The target is a peptidase C39-like domain-containing protein, possibly a single domain of it: MRQLALQRRLRGHLPRAPGVVTRLGSLTDLETLIAAGIPAITSQSFLAEELTGAGYGTSGHLMTVIGFTADGDVIANDPASDDDQAVRRVYQRREWENVWLRTKRYNASGKVVSGTGGVCYLYFPARPTPRQRKALAAVGVR

The starting design was an 86-residue minibinder: QVYEAPEDANQLSLLVVAMLEREQFAAGLERAVEERRAGRRGAFRRTFDRLEPRLKALARSKGVHLSDETAEDLLGFIVDVHDERQ

The two are predicted to dock like this:
Amino acid sequence: MRQLALQRRLRGHLPRAPGVVTRLGSLTDLETLIAAGIPAITSQSFLAEELTGAGYGTSGHLMTVIGFTADGDVIANDPASDDDQAVRRVYQRREWENVWLRTKRYNASGKVVSGTGGVCYLYFPARPTPRQRKALAAVGVR
Amino acid sequence: QVYEAPEDANQLSLLVVAMLEREQFAAGLERAVEERRAGRRGAFRRTFDRLEPRLKALARSKGVHLSDETAEDLLGFIVDVHDERQ
């Protein structure tokens, strides 16, 4: 009890950043967060043929997930370059589940390497709204 | 039905990605993470304070004004993400 309070005092010179680095187990959990107005940055890794419409492969690329279509497909912003506008893309739900949630994958050389395992970076204010708090609790983040 | 996050929240997420991915910020972020991990709080604070105006300038280049409080919070989040990705 006292040790935790002391640790907080020793670390109190800078506020803790809002948000969380976590792993989710489903797109349904991510959808719950987005619907509550919590944007998410995800990292995914894939060969070009594994994500239709991407046009490239990557060993780990950040995109911002901004929404879902009525059919449950993923709406993401994929930064095209430094300072350039983000490119809004719609990706198939099944393909996103595969490239984002898997813990193992084959790379371009055919070797087994790590996937990204559902990693996401959630940003929300230090005092989230009741709607945001409910969504965070529902997915097990807060 | 399309579920989309608010536009201003999406712009903040894009700033996070931009700062994390651009080479010009990489050395400063690496230093901040190393200093925090080592418990060098004074050094970390100085590095953080040098990065904050750069984040504000990046935001202004995209038409976004960050208050001091938001810039500090967002930069803290950026450092946390960079730390996790190491």

The site was a largely hydrophobic surface formed by target strand residues, including I41, L62, I66 and Y121, and bordered by loops carrying P18, P39 and Y123. The binder laid helices 1 and 4 across it, while its N-terminal loop made backbone hydrogen bonds to target I66, F68 and A70. All structures and binding outcomes here were computed, and none was measured. Each mutant was compared with its parent, the best design up to that point.

## Mutant 1: R41P/D80N

Binder R41, in helix 3, lay against target H13 and hydrogen-bonded to it, while D80, in helix 4, grazed target A17 and V21. Predicted binding was essentially unchanged, and the starting design remained the parent. P41 made no lasting contact, and N80 only brushed target L14 and A17. The bond from R41 therefore seemed dispensable.

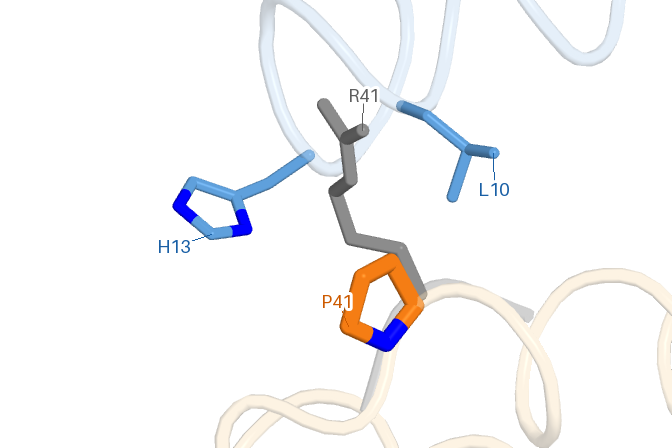
R41P near target L10 and H13, with the old side chain in gray, the new one in orange and target residues in blue. Throughout, dashed lines are the polar contacts of just the one model drawn; some don't hold up in repeat predictions, and the text doesn't count them.

## Mutant 2: L20F

Binder L20, near the end of helix 1, rested against target L62. With phenylalanine there, the design was far less likely to bind, by the model, and was dropped. No reliable bound arrangement emerged, so there were no new contacts to inspect. Both side chains are hydrophobic, which suggests a problem of shape: a rigid ring may not fit where a branched leucine did.

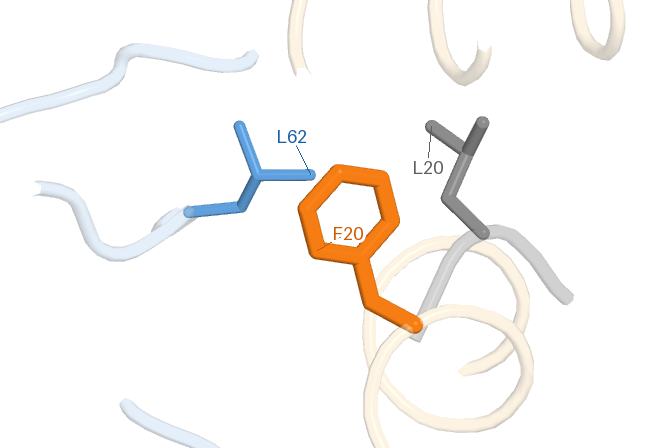
L20F and target L62.

## Mutant 3: N10A/E84P

Binder N10, in helix 1, touched target I66, and E84, near the end of helix 4, touched target V21. The modelled interface deteriorated sharply, and the pair was discarded. The binder could not be placed with confidence. Proline may have distorted the helix, and alanine may have been too short to cover target I66, but the two effects could not be separated.

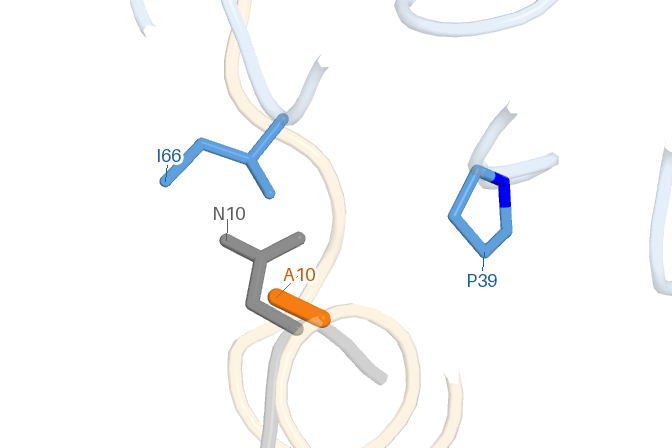
N10A with target P39 and I66.

## Mutant 4: S13A/E84H

Binder S13, in helix 1, sat against target I41 and T64, and E84 again started beside target V21. This mutant was predicted to bind better and became the parent. A13 kept the serine's contacts, while H84 retained target V21 and also met Y121, to which it hydrogen-bonded. Alanine favors a helix and spares a hydroxyl from burial against isoleucine, and histidine offers both a flat ring and a polar partner for tyrosine. Either substitution, or both, could have supplied the gain.

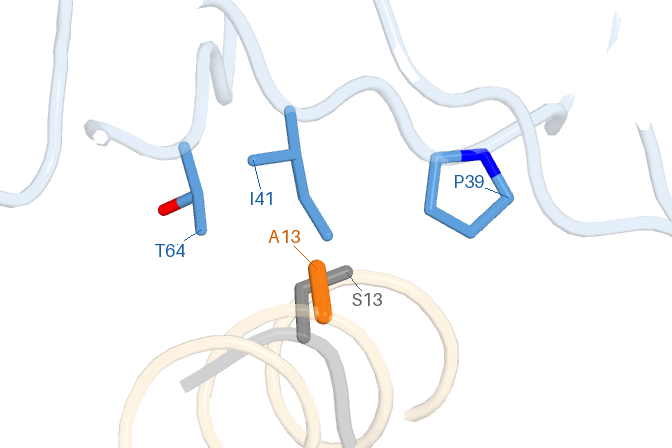
S13A among target P39, I41 and T64.

## Mutant 5: E4Y

In the binder's N-terminal loop, E4 lay along target I66 and I75 and formed a salt bridge with R88. The predicted effect was neutral, so the parent stood. Y4 touched the same isoleucines and leaned against target R88. Contact with the ring may have made up for the charge pair, or the pair may have been worth little.

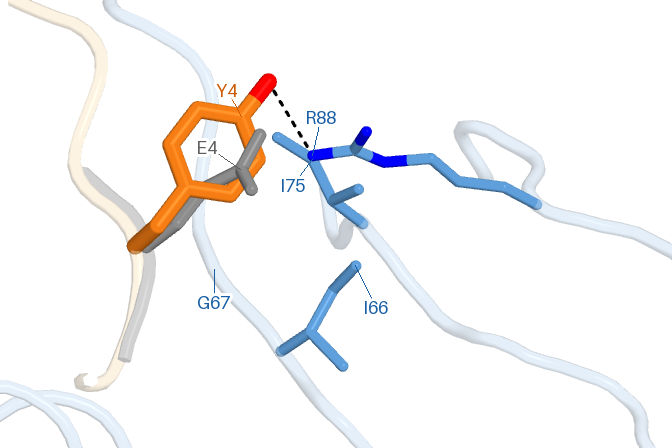
E4Y with target I66, I75 and R88.

## Mutant 6: R36P/L74V

Binder R36, in helix 2, sat close to the like charge of target R16, and L74, in helix 4, touched target Y123. The modelled interface neither improved nor deteriorated appreciably, and neither substitution was kept. P36 met target L10, and V74 still reached Y123. Removing a possible repulsion brought no net benefit in this pairing, and the smaller valine appeared adequate beside the tyrosine.

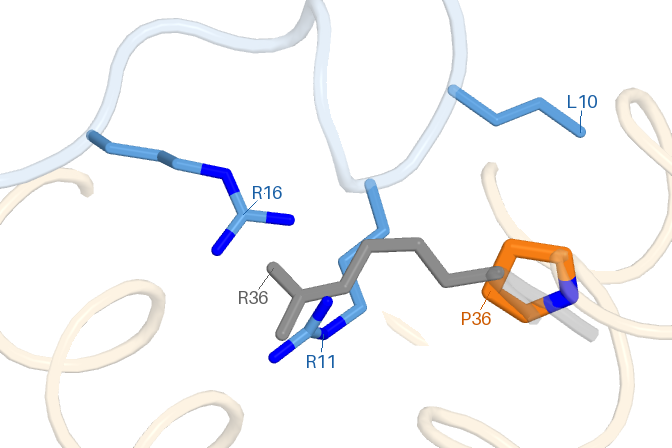
R36P near target L10, R11 and R16.

## Mutant 7: F48H/D68T

Neither binder F48, in helix 3, nor D68, in helix 4, had a persistent partner on the target. The mutant was about as likely to bind as its parent, by the model, and was not retained. H48 and T68 also stayed clear of the target, as one would expect of positions outside the working interface.

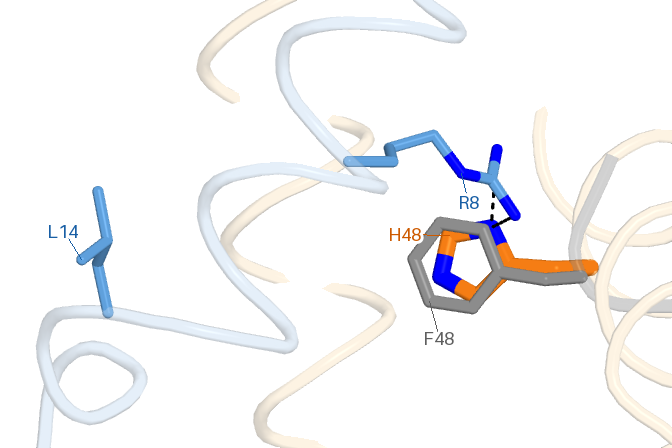
F48H with target R8 and L14.

## Mutant 8: E69H/R85F

Both substitutions were in binder helix 4, where E69 had no regular target contact and R85 lay across target L62 and Y121. Predicted binding was much weaker, and the parent was kept. H69 remained out of contact, while F85 held the arginine's partners and added target V119. Elsewhere, binder A5 gained target P39, but binder R22 and K62 lost their salt bridges to target D84. The ring may have shifted the binder at the expense of those pairs, although E69H could also have contributed.

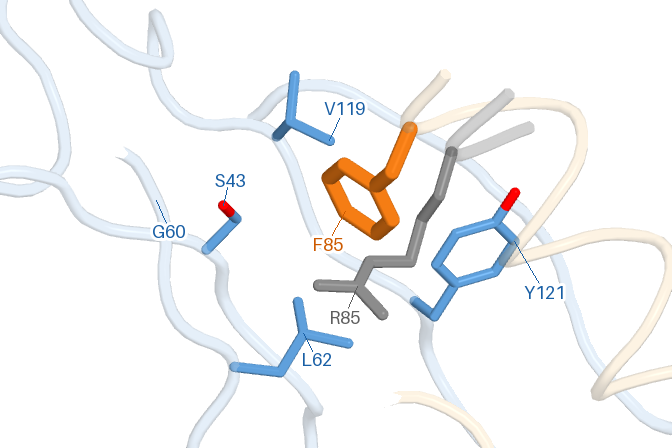
R85F among target L62, V119 and Y121.

## Mutant 9: F44I/D73Y

Binder F44, in helix 3, made no consistent contact in this parent, and D73, in helix 4, touched target P18. The predicted effect was negative, and both substitutions were left behind. I44 reached target L14, Y73 stayed against P18, and binder A5 gained target P39, but the salt bridge from binder K62 to target D84 disappeared. That loss may have mattered, as might the extra bulk beside the target's proline loop. The contacts did not single out a cause.

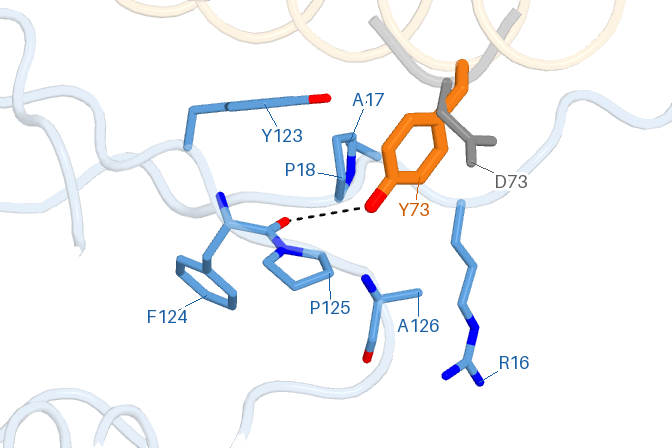
D73Y beside target P18, Y123 and P125.

## Mutant 10: V16A/H82F

Binder V16, in helix 1, rested on target I41, whereas H82, in helix 4, had no stable contact. Predicted binding stayed about level, leaving the parent in place. A16 only skimmed target I41, and F82 found no partner. Binder F77 now touched target I41, and binder A13 exchanged target T64 for P39, so neighboring side chains may have compensated for the smaller residue.

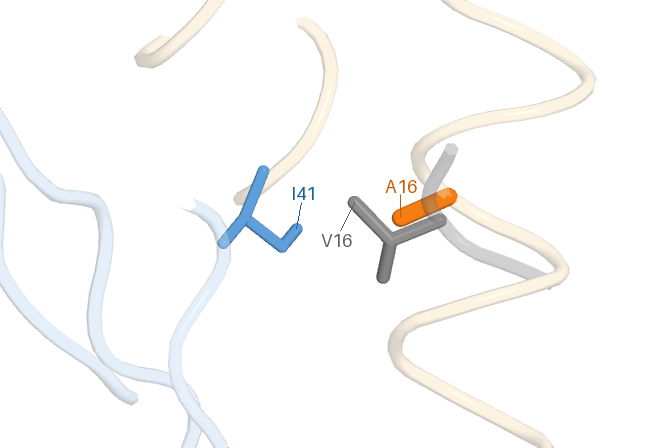
V16A and target I41.

## Mutant 11: E4L

This substitution returned to binder E4, with its contacts to target I66 and I75 and its salt bridge to R88. The mutant was predicted to bind about as well as the parent and was not adopted. L4 made only glancing contact with target I66, G67 and I75. Since leucine replaced neither the charge nor the close contact, this side chain probably contributed little, and the loop may have relied on its backbone hydrogen bonds.

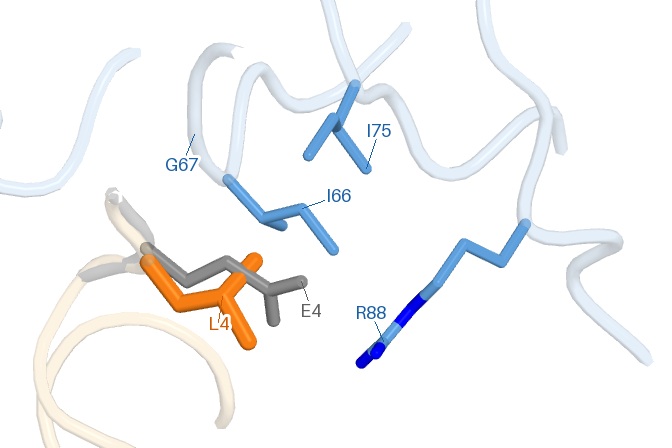
E4L near target I66, G67, I75 and R88.

## Mutant 12: E21Q/D80N

Binder E21, at the end of helix 1, just brushed target L62, and D80 formed a salt bridge with target R16 in this parent. The modelled interface improved, and both substitutions were carried forward. Q21 settled against target L62 and hydrogen-bonded to its backbone, while N80 gave up the salt bridge and merely grazed target A17. A neutral amide is easier to bury than a carboxylate and can donate a hydrogen bond. D80N had brought no gain alongside R41P, which hints at E21Q as the cause, but neither was tested alone.

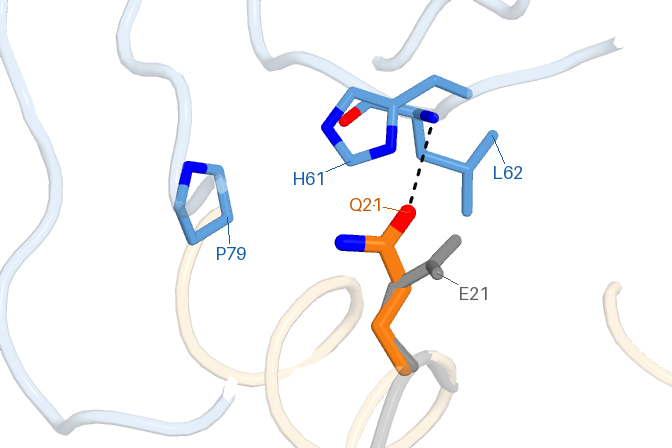
E21Q with target H61, L62 and P79.

## Mutant 13: D49N

Binder D49, in helix 3, formed a salt bridge with target R9. The predicted effect of the amide was negligible, and the parent kept its aspartate. N49 had no lasting contact with the target. The charge pair was thus lost at no evident cost, perhaps because water competes well for charges at the rim of an interface.

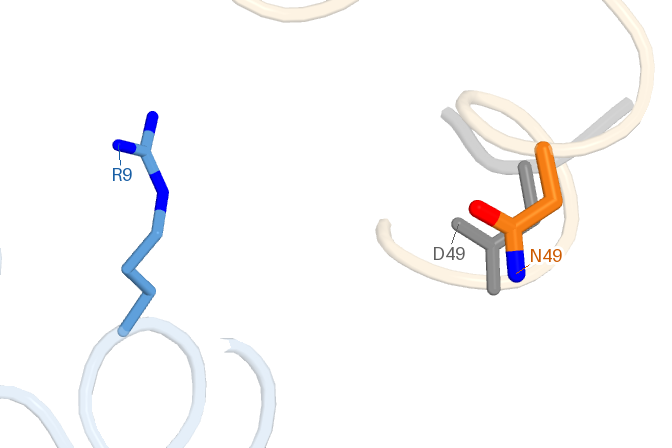
D49N and target R9.

## Mutant 14: E23L/F77L

Binder E23, in helix 2, had no regular partner, while F77, in helix 4, nestled among target G19, Y121, L122 and Y123. The mutant was predicted to bind far worse and was set aside. L23 made no contact either. L77 kept target G19 and Y123 but lost Y121 and L122, and binder Q21 no longer lay against target L62. Leucine probably underfilled the space occupied by the ring, though an indirect effect of E23L could not be excluded.

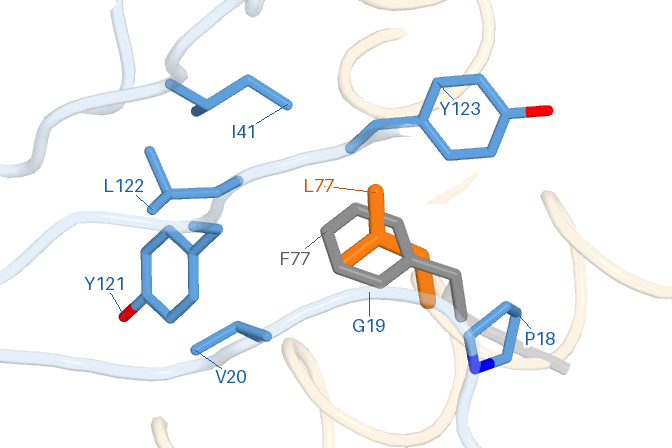
F77L among target G19, Y121, L122 and Y123.

## Mutant 15: A13G/L14F

These were neighbors in binder helix 1, A13 touching target I41 and T64, and L14 touching target N77 and A86. The predicted effect was strongly negative, so the parent was retained. G13 scarcely reached its former partners, and F14 made only light contact with target T64, D84, Q85 and A86. Glycine removes a methyl group and loosens a helix, while the larger ring may have been unable to seat itself. Either could have spoiled the fit.

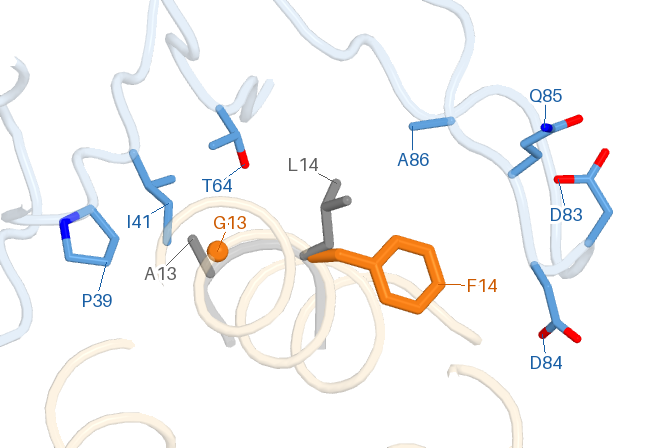
A13G/L14F with target I41, T64, D84 and A86.

## Mutant 16: N10V

Binder N10, early in helix 1, still lay against target I66. With valine in its place, predicted binding was much stronger, and this mutant became the parent. V10 contacted both target P39 and I66. Binder H84 also gained target V119, although binder A13 lost target T64 and binder Q21 eased away from target L62. This was a lone substitution, so the gain belonged to it. The likely reason is that a branched nonpolar side chain filled the space between proline and isoleucine, where an amide had no side-chain hydrogen-bonding partner. The alanine in mutant 3 would have filled less of it.

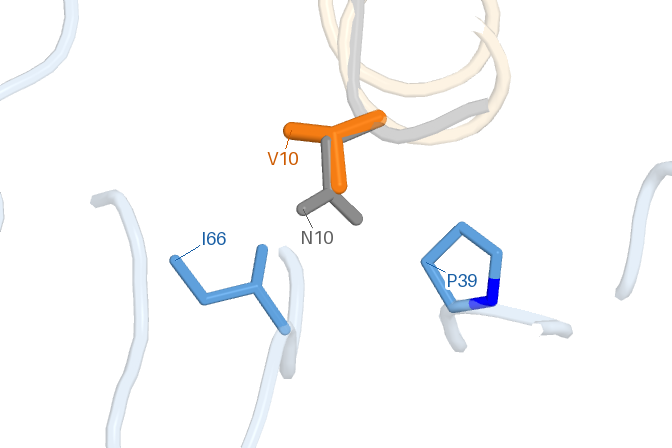
N10V between target P39 and I66.

## Mutant 17: D73E/R85L

In binder helix 4, D73 touched target P18 and R85 touched target L62. This mutant was less likely to bind, by the model, and was not kept. E73 and L85 retained those partners, but binder L20 lost target L62 and binder H84 lost target V119, suggesting a small shift in seating. Every mutant that lengthened residue 73 or made residue 85 hydrophobic was predicted to bind worse, but none did so in isolation.

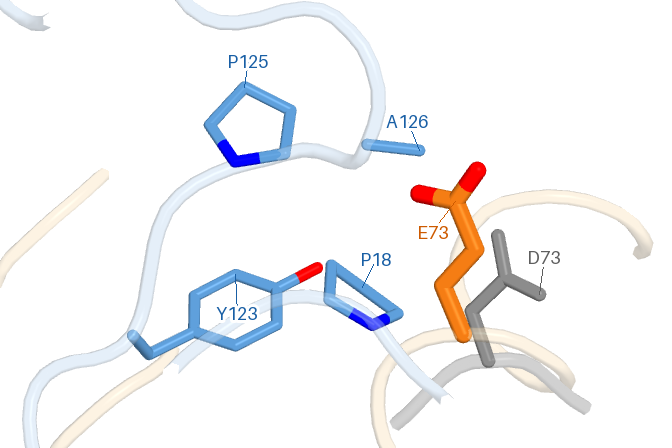
D73E near target P18, Y123 and P125.

## Mutant 18: A9I/F77M

Binder A9, in helix 1, touched target P39, and F77 lay among target G19, V20, Y121, L122 and Y123. The modelled interface deteriorated greatly, and the parent stayed. I9 still met target P39, but M77 lost V20 and L122. Binder Q21 regained its contact and backbone hydrogen bond with target L62, while binder H84 lost target V119. As with leucine, a nonaromatic residue at 77 seemed unable to fill the ring's place, although crowding by I9 may have added to the loss.

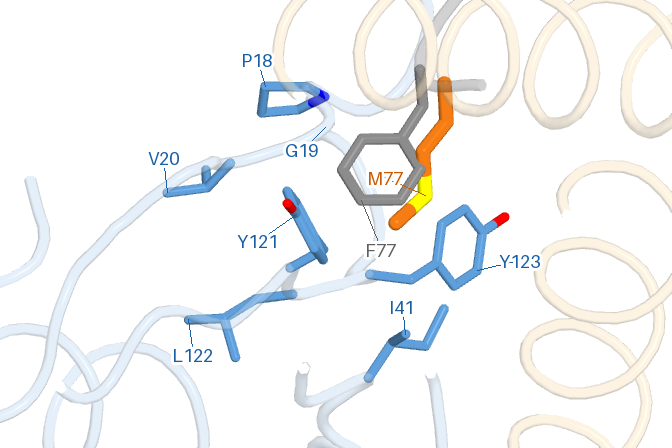
F77M among target G19, V20, Y121, L122 and Y123.

## The final design

The best design overall was mutant 16, which carried N10V/S13A/E21Q/D80N/E84H: QVYEAPEDAVQLALLVVAMLQREQFAAGLERAVEERRAGRRGAFRRTFDRLEPRLKALARSKGVHLSDETAEDLLGFIVNVHDHRQ

It was predicted to bind far better than the starting design, and its interface was modelled with confidence. In that model, binder Q21 hydrogen-bonded to target H61 rather than to the backbone of L62.

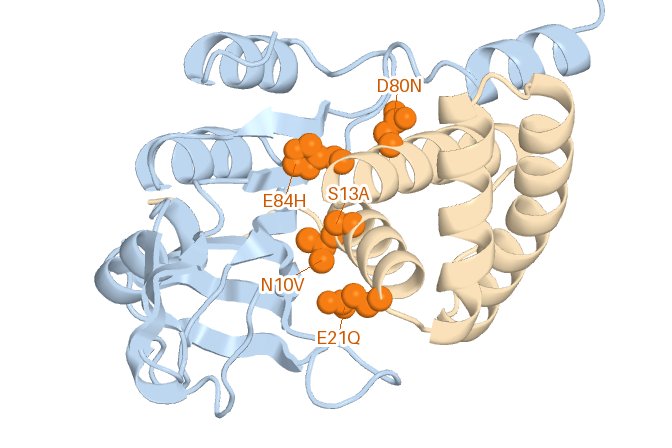
The whole final complex, with the target in pale blue, the binder in pale orange and the side chains that differ from the start as orange spheres.

## What the target wants

The predictions favor a binder that covers the hydrophobic surface closely with helices 1 and 4. In helix 1, the clearest evidence supports valine at 10, between target P39 and I66, and leucine rather than phenylalanine at 20, against target L62. Paired substitutions suggest alanine at 9 and 13, leucine at 14 and a neutral amide at 21. In helix 4, they point to phenylalanine at 77, spanning target G19 and Y121 to Y123, and histidine at 84, beside target V21 and Y121, with aspartate at 73 and arginine at 85 best retained.

The N-terminal loop appears to need its backbone pairing with target I66 and F68 more than any particular side chain at 4, and the salt bridges from binder positions 4, 49 and 80 seem expendable. The predictions argue against added bulk on the contact face of helix 1, glycine at 13, proline at 84, loss of the ring at 77 and hydrophobic replacements at 85, though most of these were tested only in pairs.